The target is the C-terminal domain of Escherichia coli glutathione S-transferase GstB.

Target sequence: SPARRAEAEKWMDWANQTLSNAHRGILMGLVRTPPEERDQAAIDASCKECDALFALLDAELAKVKWFSGDEFGVGDIAIAPFIYNLFNVGLTWTPRPNLQRWYQQLTERPAVRKVVMIPVS

Starting nanobody, numbered sequentially along its chain: ELQLVESGGGLVQAGGSLTVSCAASGDISTYGVLGWSRQAPGKERELVAEIFQFGNTNYADTVKGRFTISRDNAKNTLYLQMNSLKPEDTAMYYCAAAKERRERGEFDHWGQGTQVTVSG

Backbone model:
Amino acid sequence: SPARRAEAEKWMDWANQTLSNAHRGILMGLVRTPPEERDQAAIDASCKECDALFALLDAELAKVKWFSGDEFGVGDIAIAPFIYNLFNVGLTWTPRPNLQRWYQQLTERPAVRKVVMIPVS
Amino acid sequence: ELQLVESGGGLVQAGGSLTVSCAASGDISTYGVLGWSRQAPGKERELVAEIFQFGNTNYADTVKGRFTISRDNAKNTLYLQMNSLKPEDTAMYYCAAAKERRERGEFDHWGQGTQVTVSG
């Protein structure tokens, strides 16, 4: 529906701006930078920001199955690569049951396994 | 300190299968990454497979498609299922764990290893 499409598009914009900015300290510090050159304060700040955003995403997923609504959609596609990378860098995260349920269901999809679930680089 | 004890190694024919296991003395669900590394005689230790907190996995190119890492948090056990084994897979296999990974292939805790020997 138009309302569901608009909601999914809001999540797309949010992921590309808010989530992308929050995760940068982790990406740059743990993936793109040698251990001896790491800015631990930036990594820690990024972890704190991402944990807060995971709590927000978890709360939303308590109300809906997918960020796009009842069906998988563009809002989920936009968020998925960020969550996959964050869960795949060797950090330990606070358990978020709804986010974890969404993530498990997401990774069972063949297209997501092919396109999103690639080695973090 | 977390203790890791490997088992299930042995002699197997080329083309065969084997599962090695790793029993942990503590709660593995609190570890950001668990892994298997191997060291063949005269060679450097190499990362074989790793599994992250929420189930994502990563494999060395040399074992991709043949090996499967898995974890059972309730039993505090890590597994490596090895299929289509080759003589080149002969090595001591080590279980390893890290609370948070600092560098690929580095771990805070290591087991003593279990020998896997693949005969042609």
């Amino acid at each position: 529906s138009p309302a569901r499409r608009a909601e999914a598009e809001k999540w797309m914009d949010w992921a590309n701006q808010t989530l992308s900015n929050a995760h940068r300290g982790i990406l740059m510090g743990l993936v793109r930078t040698p251990p001896e050159e790491r800015d631990q304060a930036a990594i820690d700040a990024s972890c704190k920001e991402c944990d807060a955003l995971f709590a927000l995403l978890d709360a939303e997923l308590a109300k809906v199955k997918w960020f796009s609504g009842d069906e998988f959609g563009v809002g989920d596609i936009a968020i998925a690569p960020f969550i996959y990378n964050l869960f795949n860098v060797g950090l330990t995260w606070t358990p978020r049951p709804n986010l974890q349920r969404w993530y498990q269901q997401l990774t069972e999809r063949p297209a997501v396994r092919k396109v999103v679930m690639i080695p973090v680089s | 300190e977390l203790q890791l004890v490997e088992s299930g190694g042995g002699l197997v024919q080329a083309g065969g299968s084997l599962t090695v296991s790793c029993a942990a003395s503590g709660d593995i669900s609190t570890y950001g990454v668990l892994g298997w590394s191997r060291q063949a005689p005269g060679k450097e230790r190499e990362l074989v497979a790793e599994i992250f907190q929420f189930g994502n996995t990563n494999y060395a190119d040399t074992v991709k498609g043949r090996f499967t890492i898995s974890r059972d948090n309730a039993k505090n056990t890590l597994y490596l299922q090895m299929n289509s084994l080759k003589p080149e897979d002969t090595a001591m296999y080590y279980c390893a764990a890290a609370k948070e990974r600092r560098e690929r292939g580095e771990f805070d805790h290591w087991g003593q290893g279990t020998q896997v020997t693949v005969s042609g």

Nothing here has been measured: all structures and outcomes are computed predictions.

Should valine in place of the nanobody's Gln53 be avoided? Yes, predicted binding drops sharply. This CDR2 glutamine rests against target Thr92 and hydrogen-bonds to the backbone of target Trp93. With valine, no reliable complex emerges, perhaps because its short, nonpolar side chain cannot supply that bond.

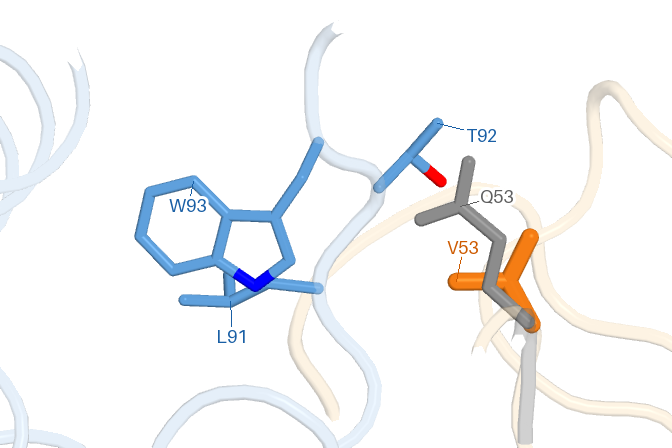
Valine (orange) in place of Gln53 (gray), laid onto the earlier pose, with target Leu91, Thr92 and Trp93 (blue). In every panel, a dashed line is a polar contact in that particular model; a bond that most other predictions lack is treated as absent in the text.

Briefly: what do lysine in place of nanobody Phe52, threonine in place of Asn56 and leucine in place of Arg101 do to binding? They are predicted to impair it severely. In the starting CDR2, Phe52 lies against target Asn88 and Gly90, while Asn56 meets target Tyr84 and Asn88 and hydrogen-bonds to target Tyr103. In CDR3, Arg101 bonds backbone to backbone with target Gly90. The variant cannot be placed with confidence, and no single change can be blamed.

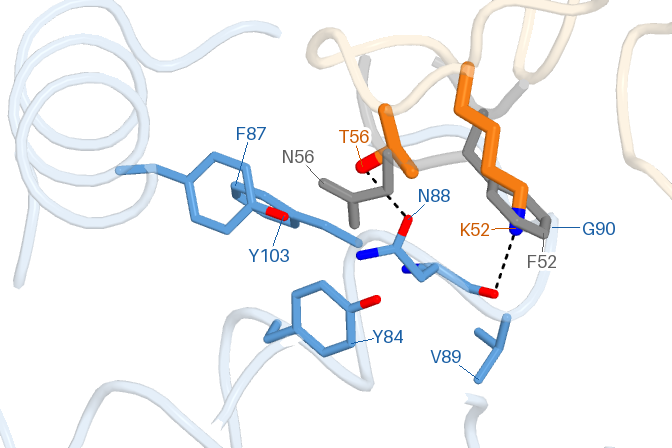
Threonine in place of Asn56 and lysine in place of Phe52, with target Tyr84, Asn88, Gly90 and Tyr103.

Can I order aspartate in place of nanobody Glu103 without worrying about losing binding? Yes, binding is expected to hold steady. The shorter CDR3 acid still touches target Pro35 and adds a salt bridge to target Arg38. That pairing brings no evident benefit, so the starting design stays.

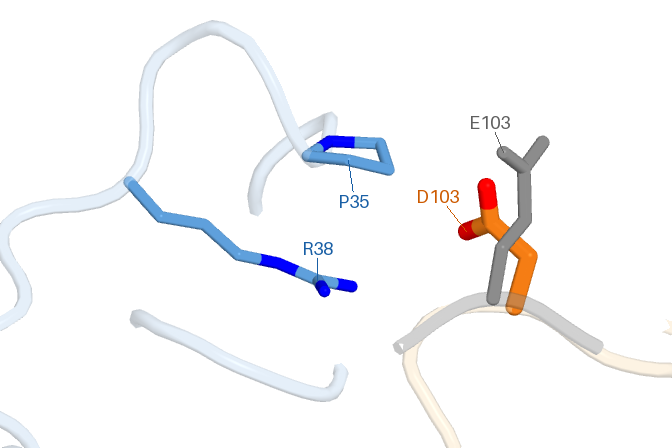
Aspartate in place of Glu103, with target Pro35 and Arg38.

Is complex formation favoured or disfavoured by glutamate in place of nanobody Arg101? Strongly disfavoured, in the prediction. Arginine bonds to target Gly90 through its backbone, which glutamate also has, yet the variant finds no dependable pose. The side chain seems to matter in a way that this contact does not explain.

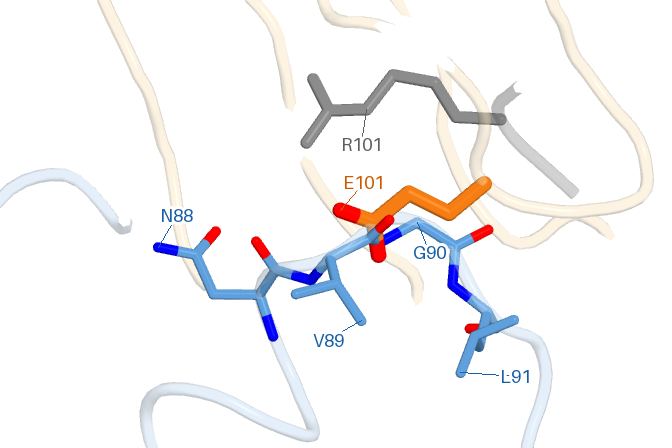
Glutamate in place of Arg101, laid onto the earlier pose, with target Asn88 through Leu91.

Gain, loss or no change from isoleucine in place of nanobody Gly32? A large predicted loss. The backbone of this CDR1 glycine hydrogen-bonds to target Thr92, whereas isoleucine leaves the docking uncertain. A bulky, branched side chain may not fit so close to the target loop.

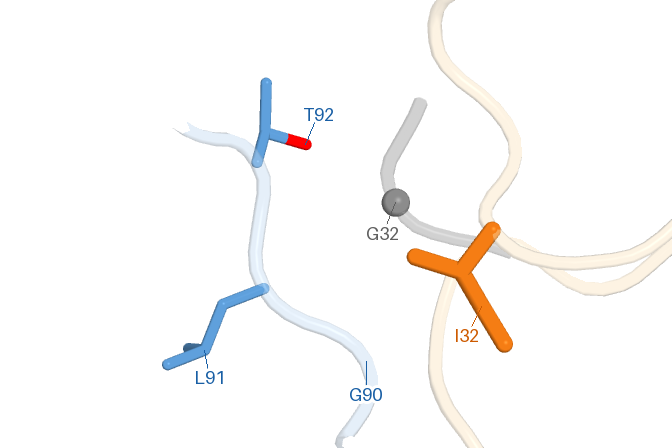
Isoleucine in place of Gly32, with target Gly90, Leu91 and Thr92.

Should a nanobody with glycine in place of both Asn56 and Ala98, plus aspartate in place of Glu100, be avoided? No, modelled binding improves. Asp100 keeps glutamate's contact with target Leu91 and adds a hydrogen bond to the backbone of target Thr92, which may suit its shorter reach. Gly56 gives up asparagine's contacts and only grazes target Asn88, while nanobody Phe54 now meets target Tyr103. Position 98 in CDR3 has no lasting contact either way. This variant cannot separate the three changes, and all pass into the best design so far.

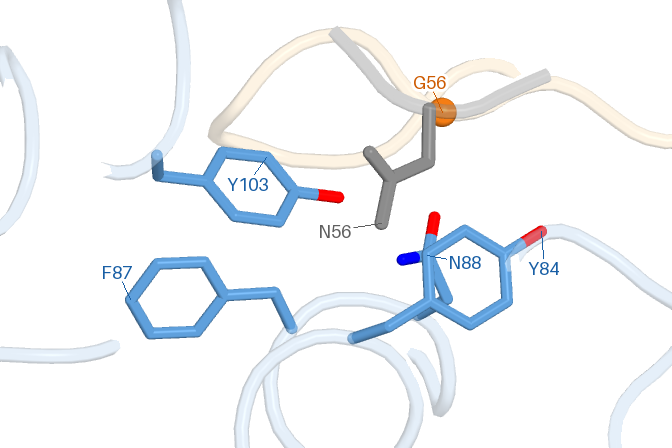
Glycine in place of Asn56, with target Tyr84, Phe87, Asn88 and Tyr103.

Briefly: tyrosine in place of nanobody Thr30, and binding? Essentially no predicted effect. Both residues merely brush target Thr92 from CDR1, so the larger ring finds nothing more to hold. Threonine stays.

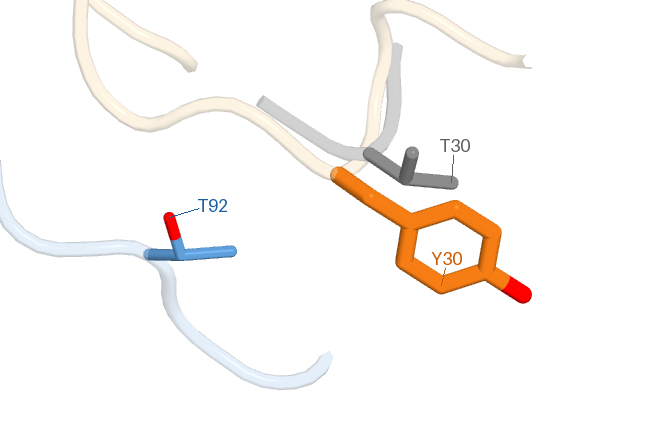
Tyrosine in place of Thr30, with target Thr92.

Can I order histidine in place of nanobody Arg102 without losing binding? Yes, computed binding stays about level. The backbone hydrogen bond from this CDR3 position to target Arg38 gives way to packing against target Gly90. It may be an even trade, and arginine is retained.

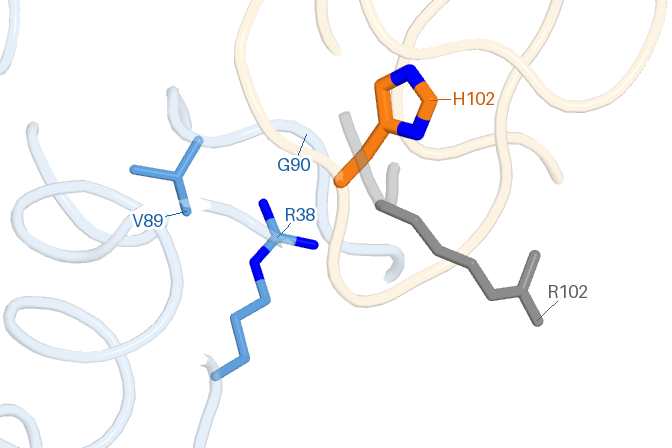
Histidine in place of Arg102, with target Arg38, Val89 and Gly90.

Is complex formation favoured or disfavoured by tyrosine in place of nanobody Phe52? Favoured, according to the prediction. The ring still lies against target Asn88 and Gly90, and nanobody Arg101 now presses on that glycine too. The added hydroxyl shows no hydrogen bond to the target, so the benefit may come from subtly different seating. Tyr52 joins the best design so far.

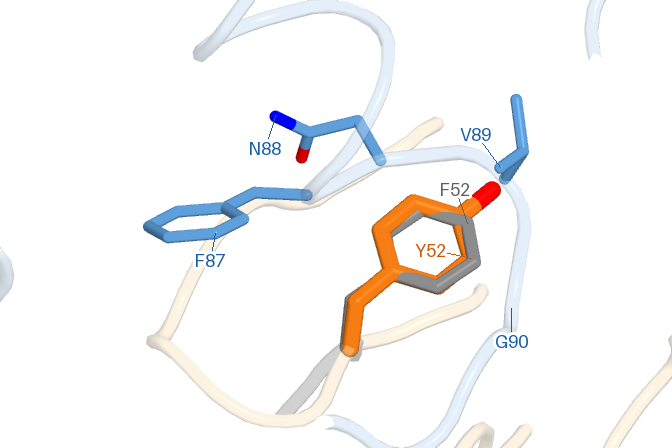
Tyrosine in place of Phe52, with target Phe87 through Gly90.

Gain, loss or no change from tyrosine in place of nanobody Arg102? A predicted loss. In the best design so far, Arg102 touches target Cys47 and its backbone hydrogen-bonds to target Gln40, both helical residues. Tyrosine leans on target Leu30 instead, and nanobody Glu103 picks up target Pro35. These new contacts apparently do not make up for the old ones.

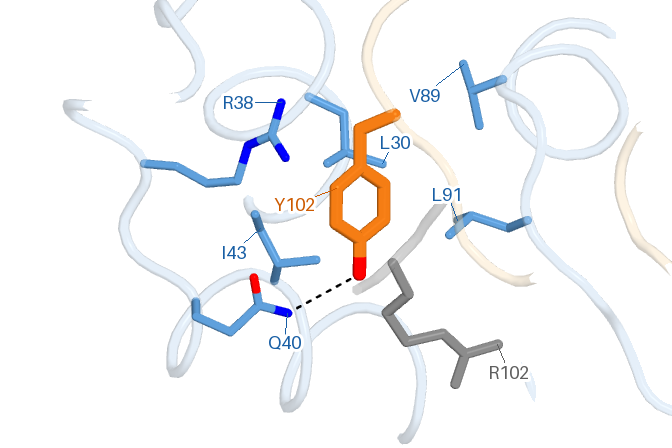
Tyrosine in place of Arg102, the old binder laid onto the new pose, with target Leu30, Arg38 and Gln40.

Should aspartate in place of nanobody Glu103 be avoided in the present design? No, it boosts predicted binding and is carried forward. Either acid only skims target Arg38, but elsewhere nanobody Val33 in CDR1 gains contact with target Gly90, and nanobody Asp100 with target Thr92. The effect therefore looks indirect. The same change is neutral in the starting design, so its value depends on the surrounding sequence.

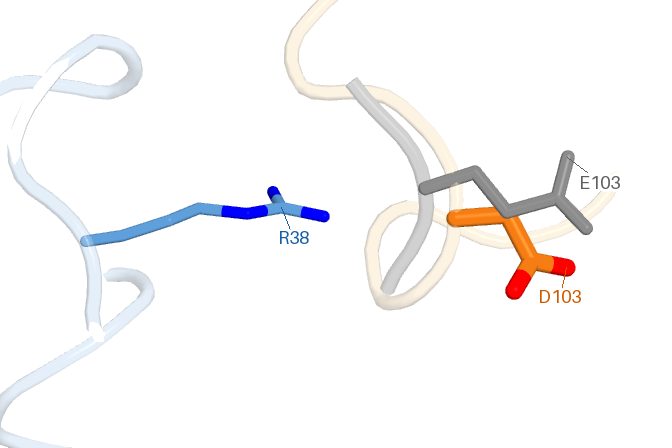
Aspartate in place of Glu103, with target Arg38.

Briefly: asparagine back in place of nanobody Gly56, and binding? Greatly impaired, as modelled. Where glycine hardly reaches target Asn88, asparagine settles against it and recovers the hydrogen bond to target Tyr103. Nanobody Asp103 also gains target Pro35. However, nanobody Val33 and Asp100 lose their packing along target Gly90, Leu91 and Thr92. The likely lesson is that a snug fit on this loop outweighs extra contacts at its side.

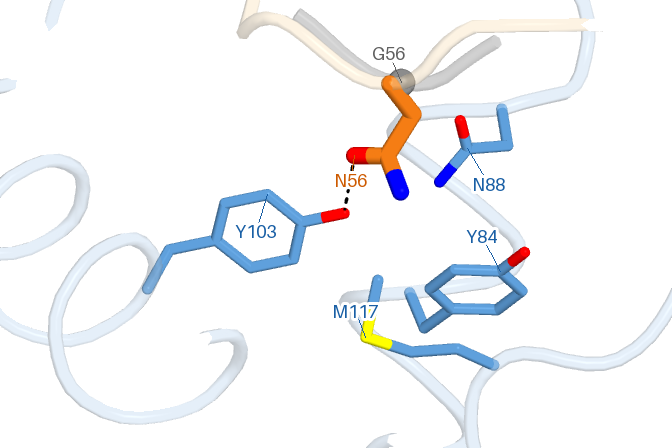
Asparagine in place of Gly56, with target Tyr84, Asn88, Tyr103 and Met117.

Can I order tyrosine in place of nanobody Asp100 without worrying about losing binding? No, binding is expected to fall steeply. Tyrosine keeps target Leu91, reaches target Leu30 and hydrogen-bonds to target Gln40, but forfeits aspartate's hold on target Thr92. The nanobody shifts: its Lys99 and Arg101 lose their backbone bonds to target Thr92 and Gly90, respectively, and its Val33 loses contact. The ring is probably too large for the earlier fit.

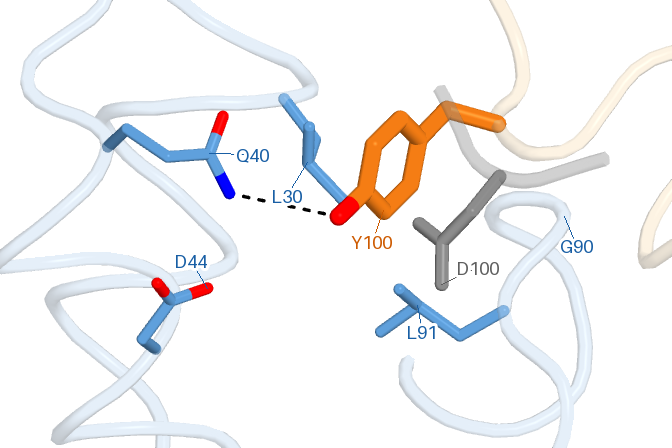
Tyrosine in place of Asp100, the old binder laid onto the new pose, with target Leu30, Gln40 and Leu91.

Is complex formation favoured or disfavoured by glutamine in place of nanobody Arg101? It is predicted to be heavily disfavoured. The backbone bond with target Gly90 survives, but packing there disappears, as does the backbone bond to target Arg38. Nanobody Val33, Asp100 and Arg102 each lose packing too. Since glutamate also fares badly here, arginine's length or positive charge may help position CDR3.

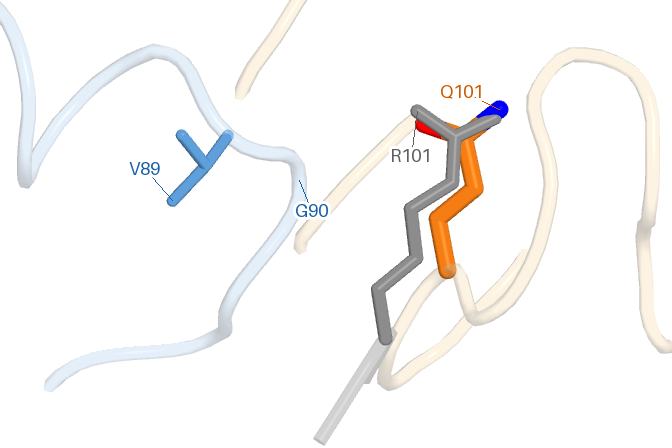
Glutamine in place of Arg101, with target Val89 and Gly90.

Gain, loss or no change from leucine in place of nanobody Phe54, histidine in place of Arg101 and tyrosine in place of Asp103? A large computed loss. Leu54 in CDR2 retains target Phe87 and Gln100 but loses target Trp93. His101 preserves arginine's contacts, while the new tyrosine has no stable partner. Nanobody Glu106 gains a salt bridge to target Arg38, but nanobody Arg102 loses its bonds to target Arg38 and Thr92, and nanobody Asp100 its packing against that threonine. Lost aromatic contact may contribute, though the three effects cannot be separated.

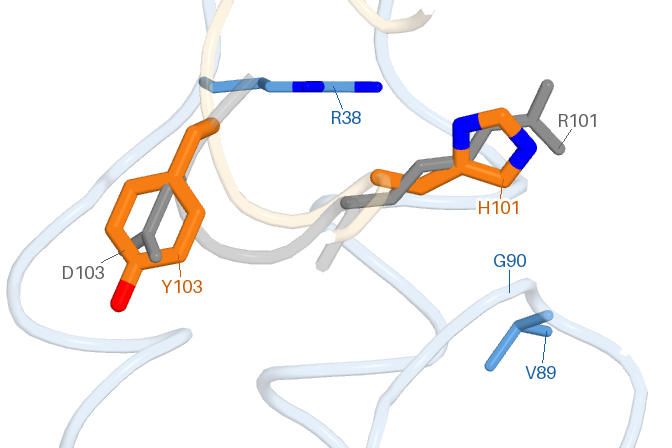
Histidine in place of Arg101 and tyrosine in place of Asp103, with target Arg38, Val89 and Gly90.

The best design overall carries Tyr52, Gly56, Gly98, Asp100 and Asp103. It has a confidently modelled interface and is predicted to bind far better than the starting nanobody.

Its sequence: ELQLVESGGGLVQAGGSLTVSCAASGDISTYGVLGWSRQAPGKERELVAEIYQFGGTNYADTVKGRFTISRDNAKNTLYLQMNSLKPEDTAMYYCAAGKDRRDRGEFDHWGQGTQVTVSG

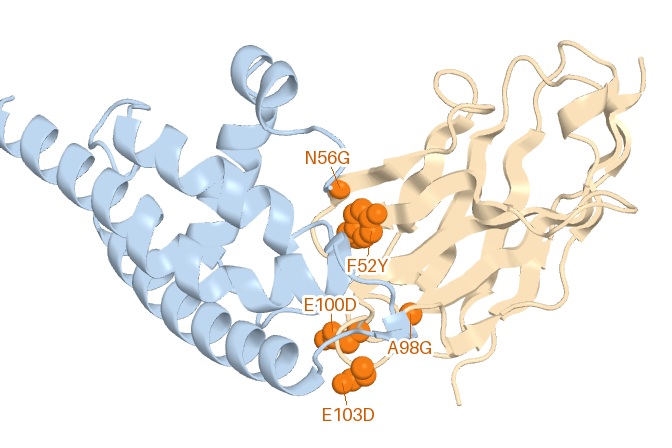
The whole final complex, with the target pale blue, the nanobody pale orange and side chains that differ from the start as orange spheres.

The predictions favour a binder that fits closely along the target loop from Asn88 to Trp93, with many hydrogen bonds involving backbone atoms. Nanobody Gly32 and Lys99 bond to target Thr92, while nanobody Val33 covers target Gly90. In CDR2, the favoured set is tyrosine at 52, a hydrogen-bonding glutamine at 53, tiny glycine at 56 and, less certainly, an aromatic ring at 54 against target Phe87 and Trp93. In CDR3, it is short acids at 100 and 103 around arginines at 101 and 102, although histidine is tolerated at 102 in an earlier design.

On the nanobody, the predictions argue against bulk at 32 or 100, valine at 53, restoring asparagine at 56, glutamate or glutamine at 101, and tyrosine at 102. New contacts elsewhere appear to be worth little if they loosen the fit on the target loop.